# Variants of an antibody Fv against ribosome hibernation promoting factor

The target is ribosome hibernation promoting factor from Pseudomonadota.

Target sequence: MKINITGHHLEITNGINDHIHNKIKKIKGHADYILEVKVILSVDNITHNAEANIHLPKTTLHAKCSSNDMYKSIDLLINKLDKQIIKHKEKMTDHHPLDNPKRADFSNEN

Starting Fv, with heavy chain (HC) and light chain (LC) each numbered sequentially: VH: QVQLVQSGAEVKKPGASVKVSCKAFGYTFTDHAMHWVRQAPGQGLEWVGWIYIRNGNTNYAQKFQGRVTMTRDTSISTAYMELSRLRSDDTAVYYCARGNPFEKSLDIWGQGTMVTVSS VL: DIQMTQSPSSVSASVGDRVTIACRASESIDKSLNWYQQRPGKAPQLLIYAASFLGSGVPSRFSGSGSGTDFTLTINSLQPEDFATYYCQQSESFPYTFGGGTKLEIK

Here is the predicted structure of the unmutated complex.
Amino acid sequence: MKINITGHHLEITNGINDHIHNKIKKIKGHADYILEVKVILSVDNITHNAEANIHLPKTTLHAKCSSNDMYKSIDLLINKLDKQIIKHKEKMTDHHPLDNPKRADFSNEN
Amino acid sequence: QVQLVQSGAEVKKPGASVKVSCKAFGYTFTDHAMHWVRQAPGQGLEWVGWIYIRNGNTNYAQKFQGRVTMTRDTSISTAYMELSRLRSDDTAVYYCARGNPFEKSLDIWGQGTMVTVSS
Amino acid sequence: DIQMTQSPSSVSASVGDRVTIACRASESIDKSLNWYQQRPGKAPQLLIYAASFLGSGVPSRFSGSGSGTDFTLTINSLQPEDFATYYCQQSESFPYTFGGGTKLEIK
């Protein structure tokens, strides 16, 4: 899994870098098929924006979160992405033909 | 090198106003906020407020609302703090300090400007 | 406003000692806690940001810890140049507020 972190026209601090890497471990720990995570951070006035794309084999998940603190914005972002990954995994497992009579019917037609 | 250089000491009468300048060197002035912090003789630090340099937006501590104005001139990389209706308990060293955009820490400080208010 | 309480107000210690300074917030500030060192007659300088990260050029004998309401600054192997006043400061919400300071005197 490749991780890219950029500050929009700004240098990332050690505190921010460590926080993102530590929080991403949670997602990596239960979704090892992730190809790449791209994180973009920006600040406008008092608003701290954290945005990311997570590249999966067949799709890309995206989220953006804002708050008055960059560490909080990152936490919100990671939590939102984690929920999207869980939902994506549930869609993959929900396609099991033996657990769904309607899907079993479709497999018999061809 | 990154530094902040403030205007010189001021002696004022009660009821007057003072305007302190803070010139920034060695970094992109518009990428940061500027904070103002004061310290009365022998006392601790007190946050006065801040200005977001890019758009000029401000936030002041409640005790200074209506008496303080923070401005900046991006053409000369200079921030200003004006305090009006001065009282003797406004006697303090006034510091400008650069805000780190991500950490909200005050990572570079000016040398301070002594403002003395006496009758 | 978030009140910041420092203890002790002063401490005397010898070169080489380990010194710990405490800071408590009146409500949770997560890790939005900075520490500053102010030497006599000088402007403050950033020591620690985000509760535990060293500011630029700060010696590794300084460390910070804590989260929520209780924080500590630790100086390992105290040096003569560490004679100063130390302030904690919360950046969770405006107005930013400082602790009352801890004056460190070298025996």

All structures and binding changes described here are computational predictions, not measurements.

## 1. LC Y49R

In the starting design, the first template, LC framework residue Tyr49 rests against target Thr13 and hydrogen-bonds to the backbone of target Gly15. The Y49R mutant shows much poorer predicted binding. It cannot be placed reliably, suggesting that a flexible, charged side chain is a poor replacement for the aromatic ring.

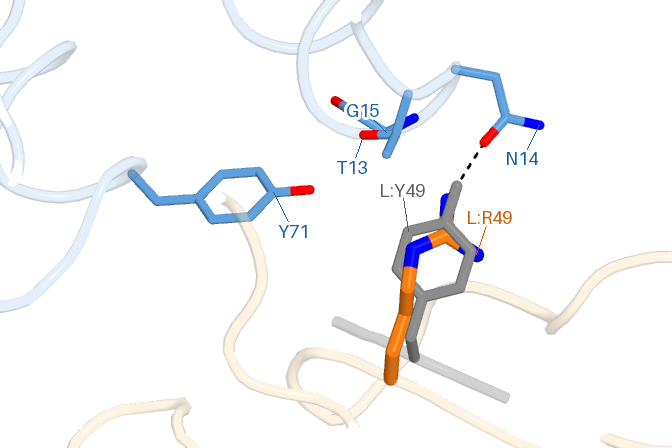
LC Y49R beside target Thr13, Asn14 and Gly15, with the old side chain gray, the new one orange and target residues blue. Here and below, any dashes link polar atoms that lie close in one sampled model; the text goes by what most predictions agree on, which may be fewer bonds.

## 2. HC F102Q

HC Phe102, in CDR-H3, contacts target Leu10, Glu11, Ile12, Ile16, Leu41, Val43 and Met70. The binder with F102Q is predicted to underperform the template by a wide margin. No dependable complex emerges, probably because a polar amide is ill suited to this largely hydrophobic patch.

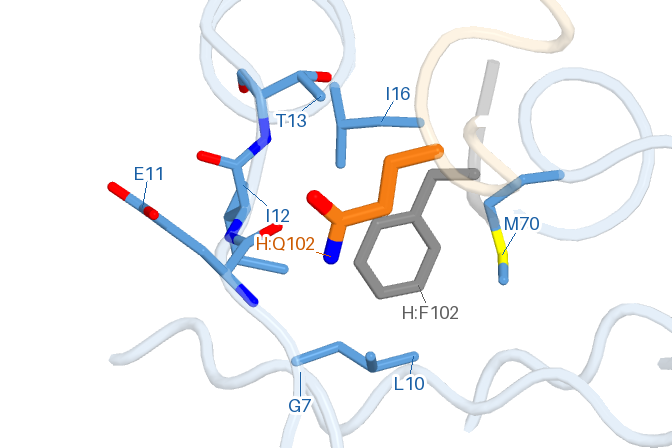
HC F102Q, overlaid on the template's pose, with target Leu10, Ile12, Ile16 and Met70.

## 3. HC W50M and P101Y

HC Trp50 (CDR-H2) lies against target Ile46, and HC Pro101 (CDR-H3) against target Leu10. With W50M and P101Y, the design ranks far below the template in predicted binding. Its placement is uncertain, and either losing the broad indole or adding a bulky ring could be responsible.

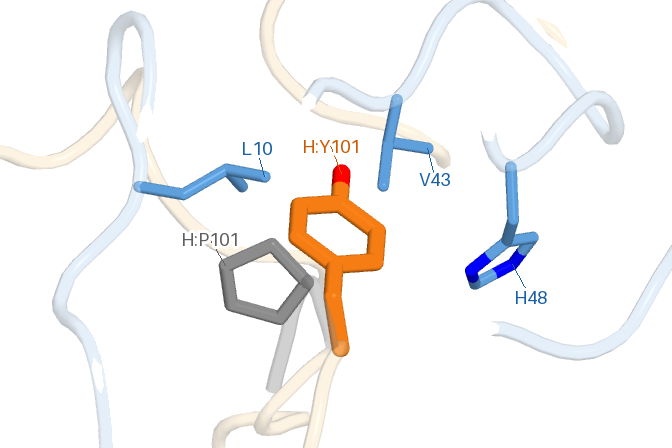
HC P101Y with target Leu10, Val43 and His48.

## 4. HC P101R with LC Y49H and F94R

HC Pro101 touches target Leu10, LC Tyr49 meets target Thr13 and Gly15, and LC Phe94 (CDR-L3) touches target Ile46. Here the substitutions sharply lower computed binding. The interface is unresolved. Placing arginines beside hydrophobic target residues is plausibly costly, although that effect cannot be separated from the loss of the tyrosine.

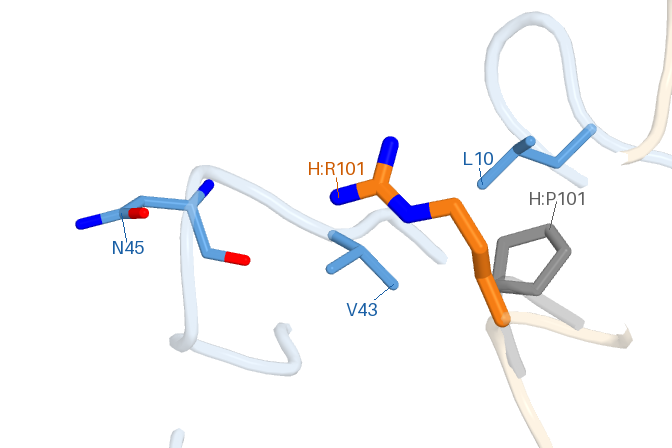
HC P101R with target Leu10, Val43 and Asn45.

## 5. HC E103W and K104N

In CDR-H3, HC Glu103 hydrogen-bonds to target Thr13 and Tyr71. HC Lys104 touches target His48, bonds to the target Asn68 backbone and forms a salt bridge with target Asp69. This mutant's predicted affinity sinks far below the template's. No reliable pose remains, perhaps because neither replacement can reproduce the bonding of the charged residue it displaces.

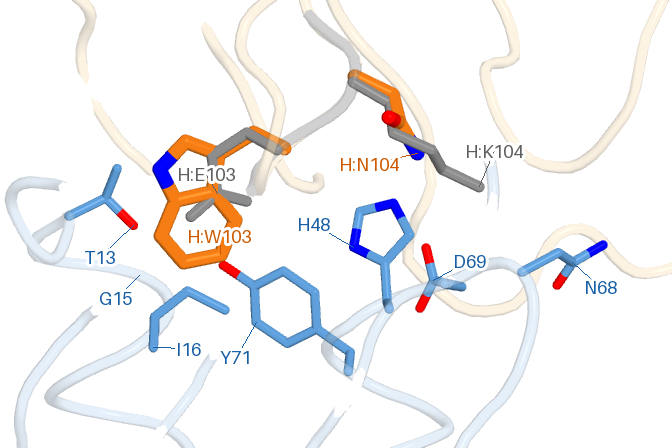
HC E103W and K104N, overlaid on the template's pose, with target Thr13, Asn68, Asp69 and Tyr71.

## 6. HC Y52L and K104R with LC E92T

HC Tyr52 (CDR-H2) contacts target Asp44 and Asn45, while HC Lys104 and LC Glu92 (CDR-L3) form salt bridges with target Asp69 and Lys72, respectively. The mutant shows far weaker modelled binding, and its contacts cannot be assigned. Arginine conserves the positive charge, but its different shape, the missing ring or the missing carboxylate could each contribute.

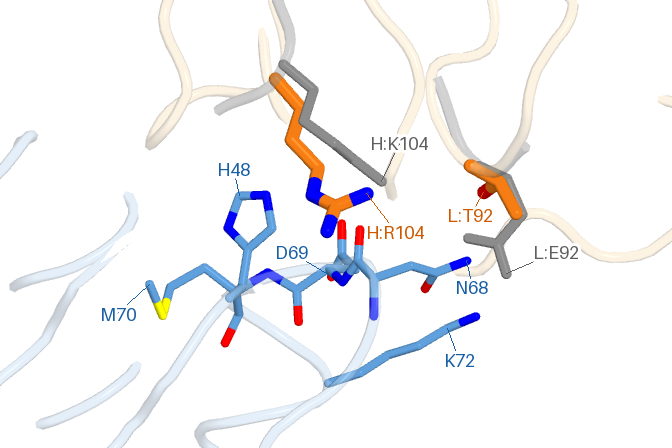
HC K104R and LC E92T, overlaid on the template's pose, with target His48, Asp69 and Lys72.

## 7. LC S32R

LC Ser32, in CDR-L1, only grazes target Asp69. The binder with S32R is predicted to outbind the template and replaces it.

LC Arg32 forms a salt bridge with target Asp69 and lies against target Tyr71, so its reach and charge probably explain the gain. These apparently outweigh some costs. HC Asp31 loses contact with target Leu10, LC Ala50 leaves target Tyr71, and LC Glu92 approaches the like-charged target Asp69.

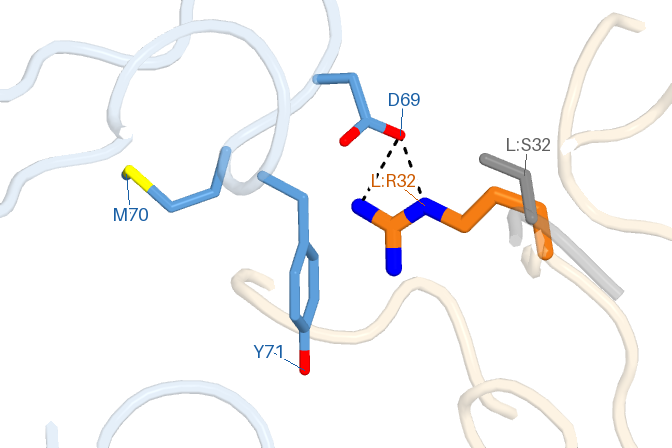
LC S32R with target Asp69, Met70 and Tyr71.

## 8. HC E103D with LC Y49D and F94D

HC Glu103 now hydrogen-bonds to the target's Thr13, Tyr71 and Ile16 backbone. LC Tyr49 engages target Thr13 through Gly15, and LC Phe94 brushes target Ile46. With aspartate at all three positions, predicted binding ranks far below the template's. The complex is poorly defined, possibly because aspartate is too short to maintain these contacts and adds charge where aromatic rings stood.

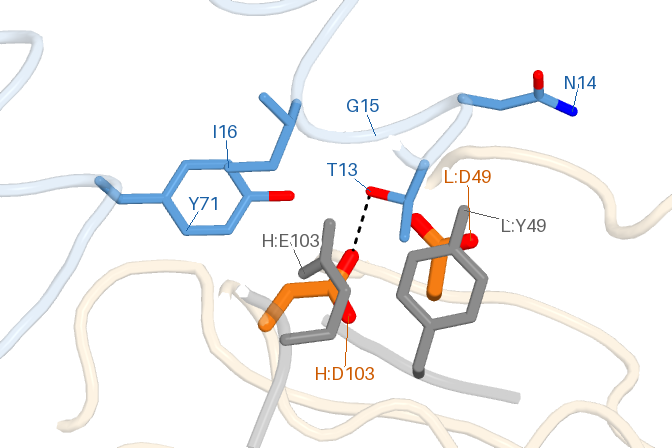
HC E103D and LC Y49D with target Thr13, Asn14, Gly15, Ile16 and Tyr71.

## 9. HC P101L with LC Y96F

HC Pro101 contacts target Leu10 and Val43, whereas LC Tyr96 (CDR-L3) has no consistent target contact. Here P101L and Y96F raise predicted binding, and both enter the template.

HC Leu101 keeps the same partners, and LC Phe96 still has none. LC Phe94 settles against target Ile46, and LC Glu92 no longer sits close to target Asp69. Leucine may fit the hydrophobic surface better, but an indirect effect of Y96F is also possible.

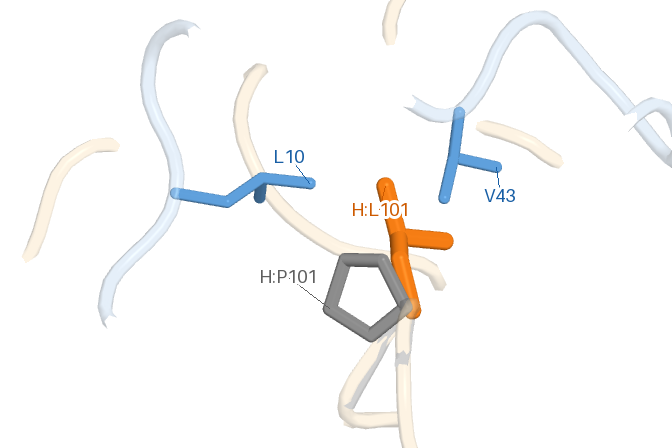
HC P101L with target Leu10 and Val43.

## 10. HC N57T and E103W

HC Asn57 (CDR-H2) touches target Asn45, and HC Glu103 bonds to target Thr13 and Tyr71. The mutant's affinity is expected to fall far below the template's. As in mutant 5, no clear binding mode appears. This casts suspicion on the shared E103W, which removes a hydrogen-bond acceptor, although neither mutant isolates it.

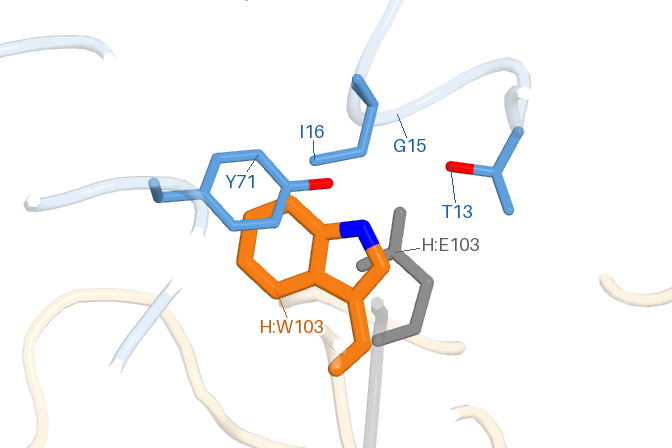
HC E103W, overlaid on the template's pose, with target Thr13, Gly15, Ile16 and Tyr71.

## 11. HC D31K, N100L and L101Y

HC Asp31 (CDR-H1) contacts target His9, HC Asn100 (CDR-H3) skims target Thr13, and HC Leu101 meets target Leu10 and Val43. This mutant shows much poorer computed binding and has no trustworthy pose. Tyrosine may be too bulky at HC position 101, consistent with mutant 3, but other substitutions accompany it both times.

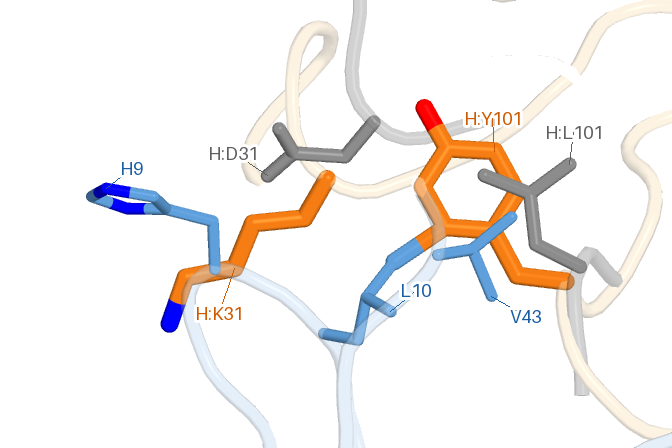
HC L101Y and D31K with target His9, Leu10 and Val43.

## 12. HC W50S, N57H and N100Q

HC Trp50 and Asn57 contact target Ile46 and Asn45, respectively, and HC Asn100 just reaches target Thr13. The binder with these substitutions is predicted to fall well short of the template.

HC Gln100 hydrogen-bonds to target Glu11 and touches target Thr13, but HC Ser50 disengages and HC His57 keeps only marginal contact. The pose shifts, and the losses include the salt bridge between HC Lys104 and target Asp69. The new hydrogen bond apparently cannot offset this disruption.

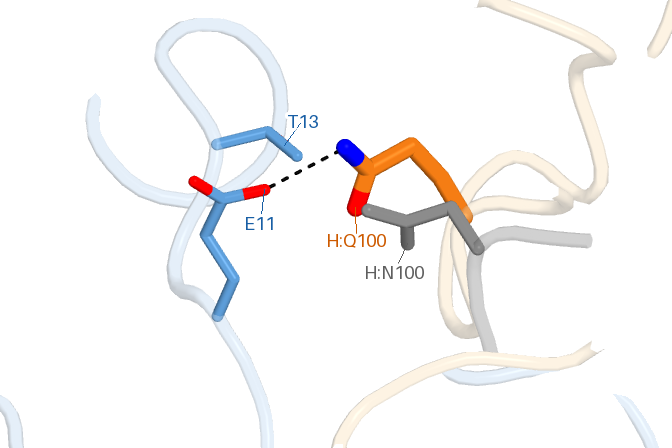
HC N100Q with target Glu11 and Thr13.

## 13. HC N100A and F102L with LC F53Y

HC Asn100 lightly touches target Thr13, HC Phe102 occupies the hydrophobic patch, and LC Phe53 (CDR-L2) lies along target Asn14, Gly15 and Asp18. With these substitutions, the design ranks above the template in predicted binding, and all three are carried forward.

LC Tyr53 retains the ring's contacts and adds a hydrogen bond to target Asp18. HC Leu102 covers a smaller area, comprising target Leu10, Ile12, Ile16 and Met70, while HC Ala100 makes no lasting contact. HC Lys104 gains packing against target His48 and Asp69, and LC Arg32 against the latter. The added hydroxyl and a better-seated CDR-H3 may both help, but their contributions are not separated.

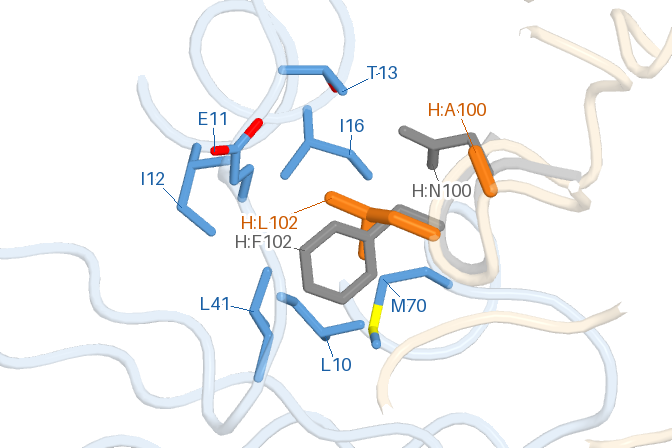
HC F102L and N100A with target Leu10, Ile12, Thr13, Ile16 and Met70.

## 14. HC L102F and K104G

HC Leu102 sits in the hydrophobic patch, and HC Lys104 engages target His48, Asn68 and Asp69. Here L102F and K104G greatly lower modelled binding, leaving the pose undetermined. Because earlier templates accommodate HC Phe102, the likelier cause is K104G, which removes a salt bridge and may loosen the loop.

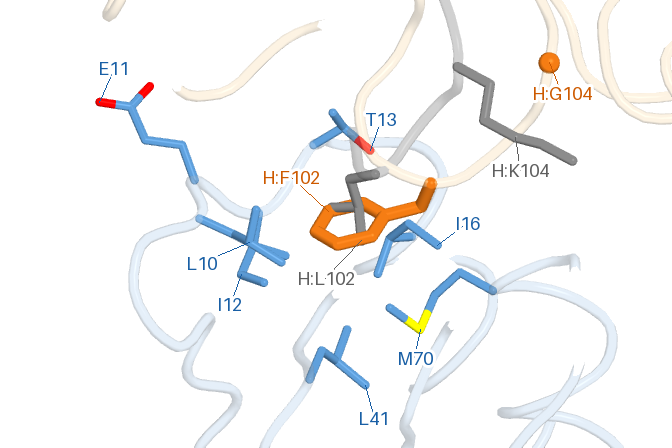
HC L102F and K104G with target Leu10, Ile12, Ile16 and Met70.

## 15. LC R32D

LC Arg32 pairs with target Asp69 and rests against target Tyr71. The R32D mutant's predicted affinity drops far below the template's.

LC Asp32 holds no stable contact, probably because it is short and repelled by target Asp69. The heavy chain also rearranges its contacts: HC Asp31 leaves target His9, and HC Tyr52 trades target Val43 and Asp44 for Ile46.

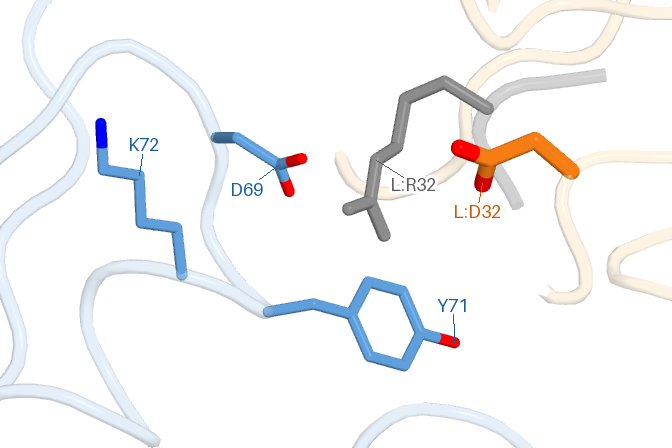
LC R32D with target Asp69, Tyr71 and Lys72.

## 16. HC D31T, R54Q and E103Y

HC Asp31 contacts target His9, which HC Arg54 (CDR-H2) only brushes, and HC Glu103 bonds to target Thr13 and Tyr71. The mutant shows far poorer predicted binding and cannot be positioned with confidence. Losing the glutamate is again a plausible cause, though the other substitutions may contribute.

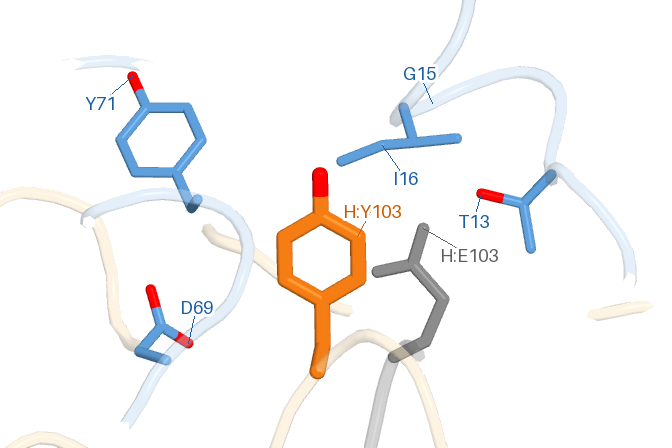
HC E103Y with target Thr13, Ile16, Asp69 and Tyr71.

## 17. HC W50Y

In the current template, HC Trp50 makes only glancing contact with target Asn45 and Ile46. The binder with W50Y is predicted to underperform the template substantially.

HC Tyr50 has no persistent target contact. HC Leu102 gains target Thr13, but HC Asp31 loses target His9, and HC Tyr52 loses target Asp44 and its hydrogen bond to the target Val43 backbone. Tryptophan's own contacts do not explain so large a drop, so it may support neighbouring loops.

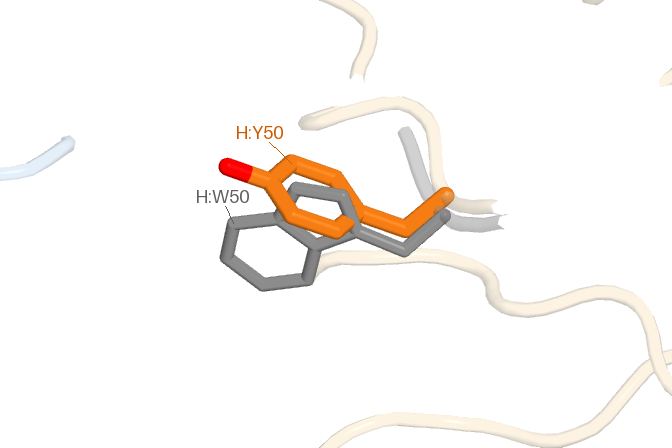
HC W50Y, with the template overlaid on the mutant's pose and no target residue close enough to draw.

## 18. HC D31T with LC Y49Q

HC Asp31 touches target His9, while LC Tyr49 contacts target Thr13 and bonds to the backbone of target Asn14 and Gly15. With D31T and Y49Q, the design ranks below the template in predicted binding.

Neither new residue engages the target steadily, and HC Lys104 loses target His48. Mutant 1 suggests that the missing tyrosine matters, although D31T may share responsibility.

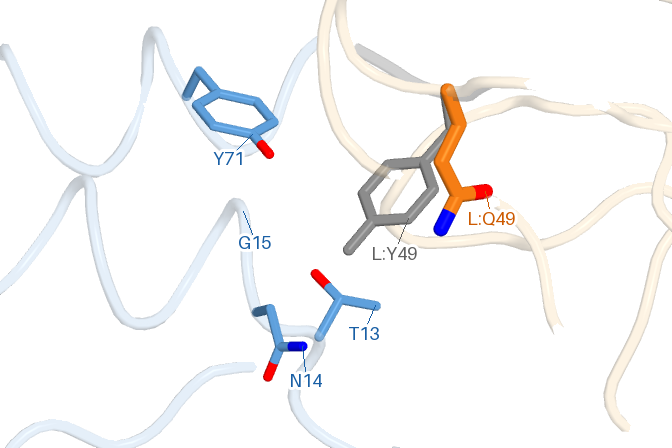
LC Y49Q with target Thr13, Asn14, Gly15 and Tyr71.

## Final design and favored interface features

Mutant 13 is the best design, with predicted binding far above that of the start. It carries HC N100A, P101L and F102L, and LC S32R, F53Y and Y96F, and its interface is modelled with confidence.

Final sequence: VH: QVQLVQSGAEVKKPGASVKVSCKAFGYTFTDHAMHWVRQAPGQGLEWVGWIYIRNGNTNYAQKFQGRVTMTRDTSISTAYMELSRLRSDDTAVYYCARGALLEKSLDIWGQGTMVTVSS VL: DIQMTQSPSSVSASVGDRVTIACRASESIDKRLNWYQQRPGKAPQLLIYAASYLGSGVPSRFSGSGSGTDFTLTINSLQPEDFATYYCQQSESFPFTFGGGTKLEIK

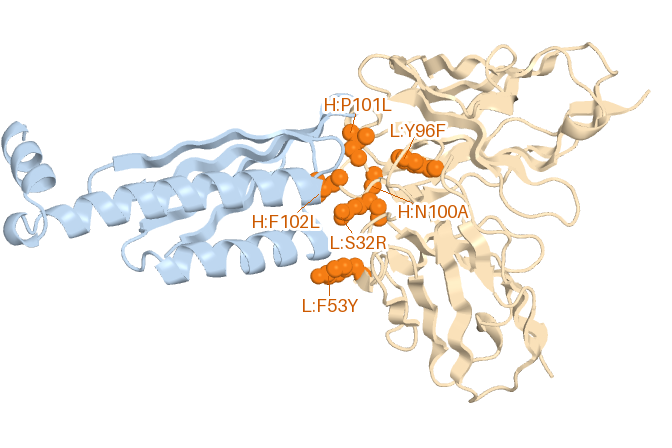
The final complex, with the target pale blue, the binder pale orange and side chains that differ from the start as orange spheres.

The predictions favor a CDR-H3 that combines hydrophobic and charged side chains. Leucines at HC positions 101 and 102 cover target Leu10, Ile12, Ile16, Val43 and Met70, and HC Glu103 hydrogen-bonds to target Thr13 and Tyr71. Target Asp69 is best met by long, positive side chains, HC Lys104 and LC Arg32, while the acidic LC Glu92 pairs with target Lys72.

Around this center, the favored design uses tyrosines for both packing and hydrogen bonding. LC Tyr49 and Tyr53 engage the target helix bearing Asn14, Gly15 and Asp18, and HC Tyr52 engages target Val43 through Asn45. HC Trp50 appears worth keeping despite its slight direct contact.

Single substitutions argue most clearly against glutamine at HC position 102, tyrosine at HC position 50, aspartate at LC position 32 and arginine at LC position 49. Less directly, the predictions for combined substitutions disfavor replacing HC Glu103 or Lys104, or placing tyrosine or arginine at HC position 101.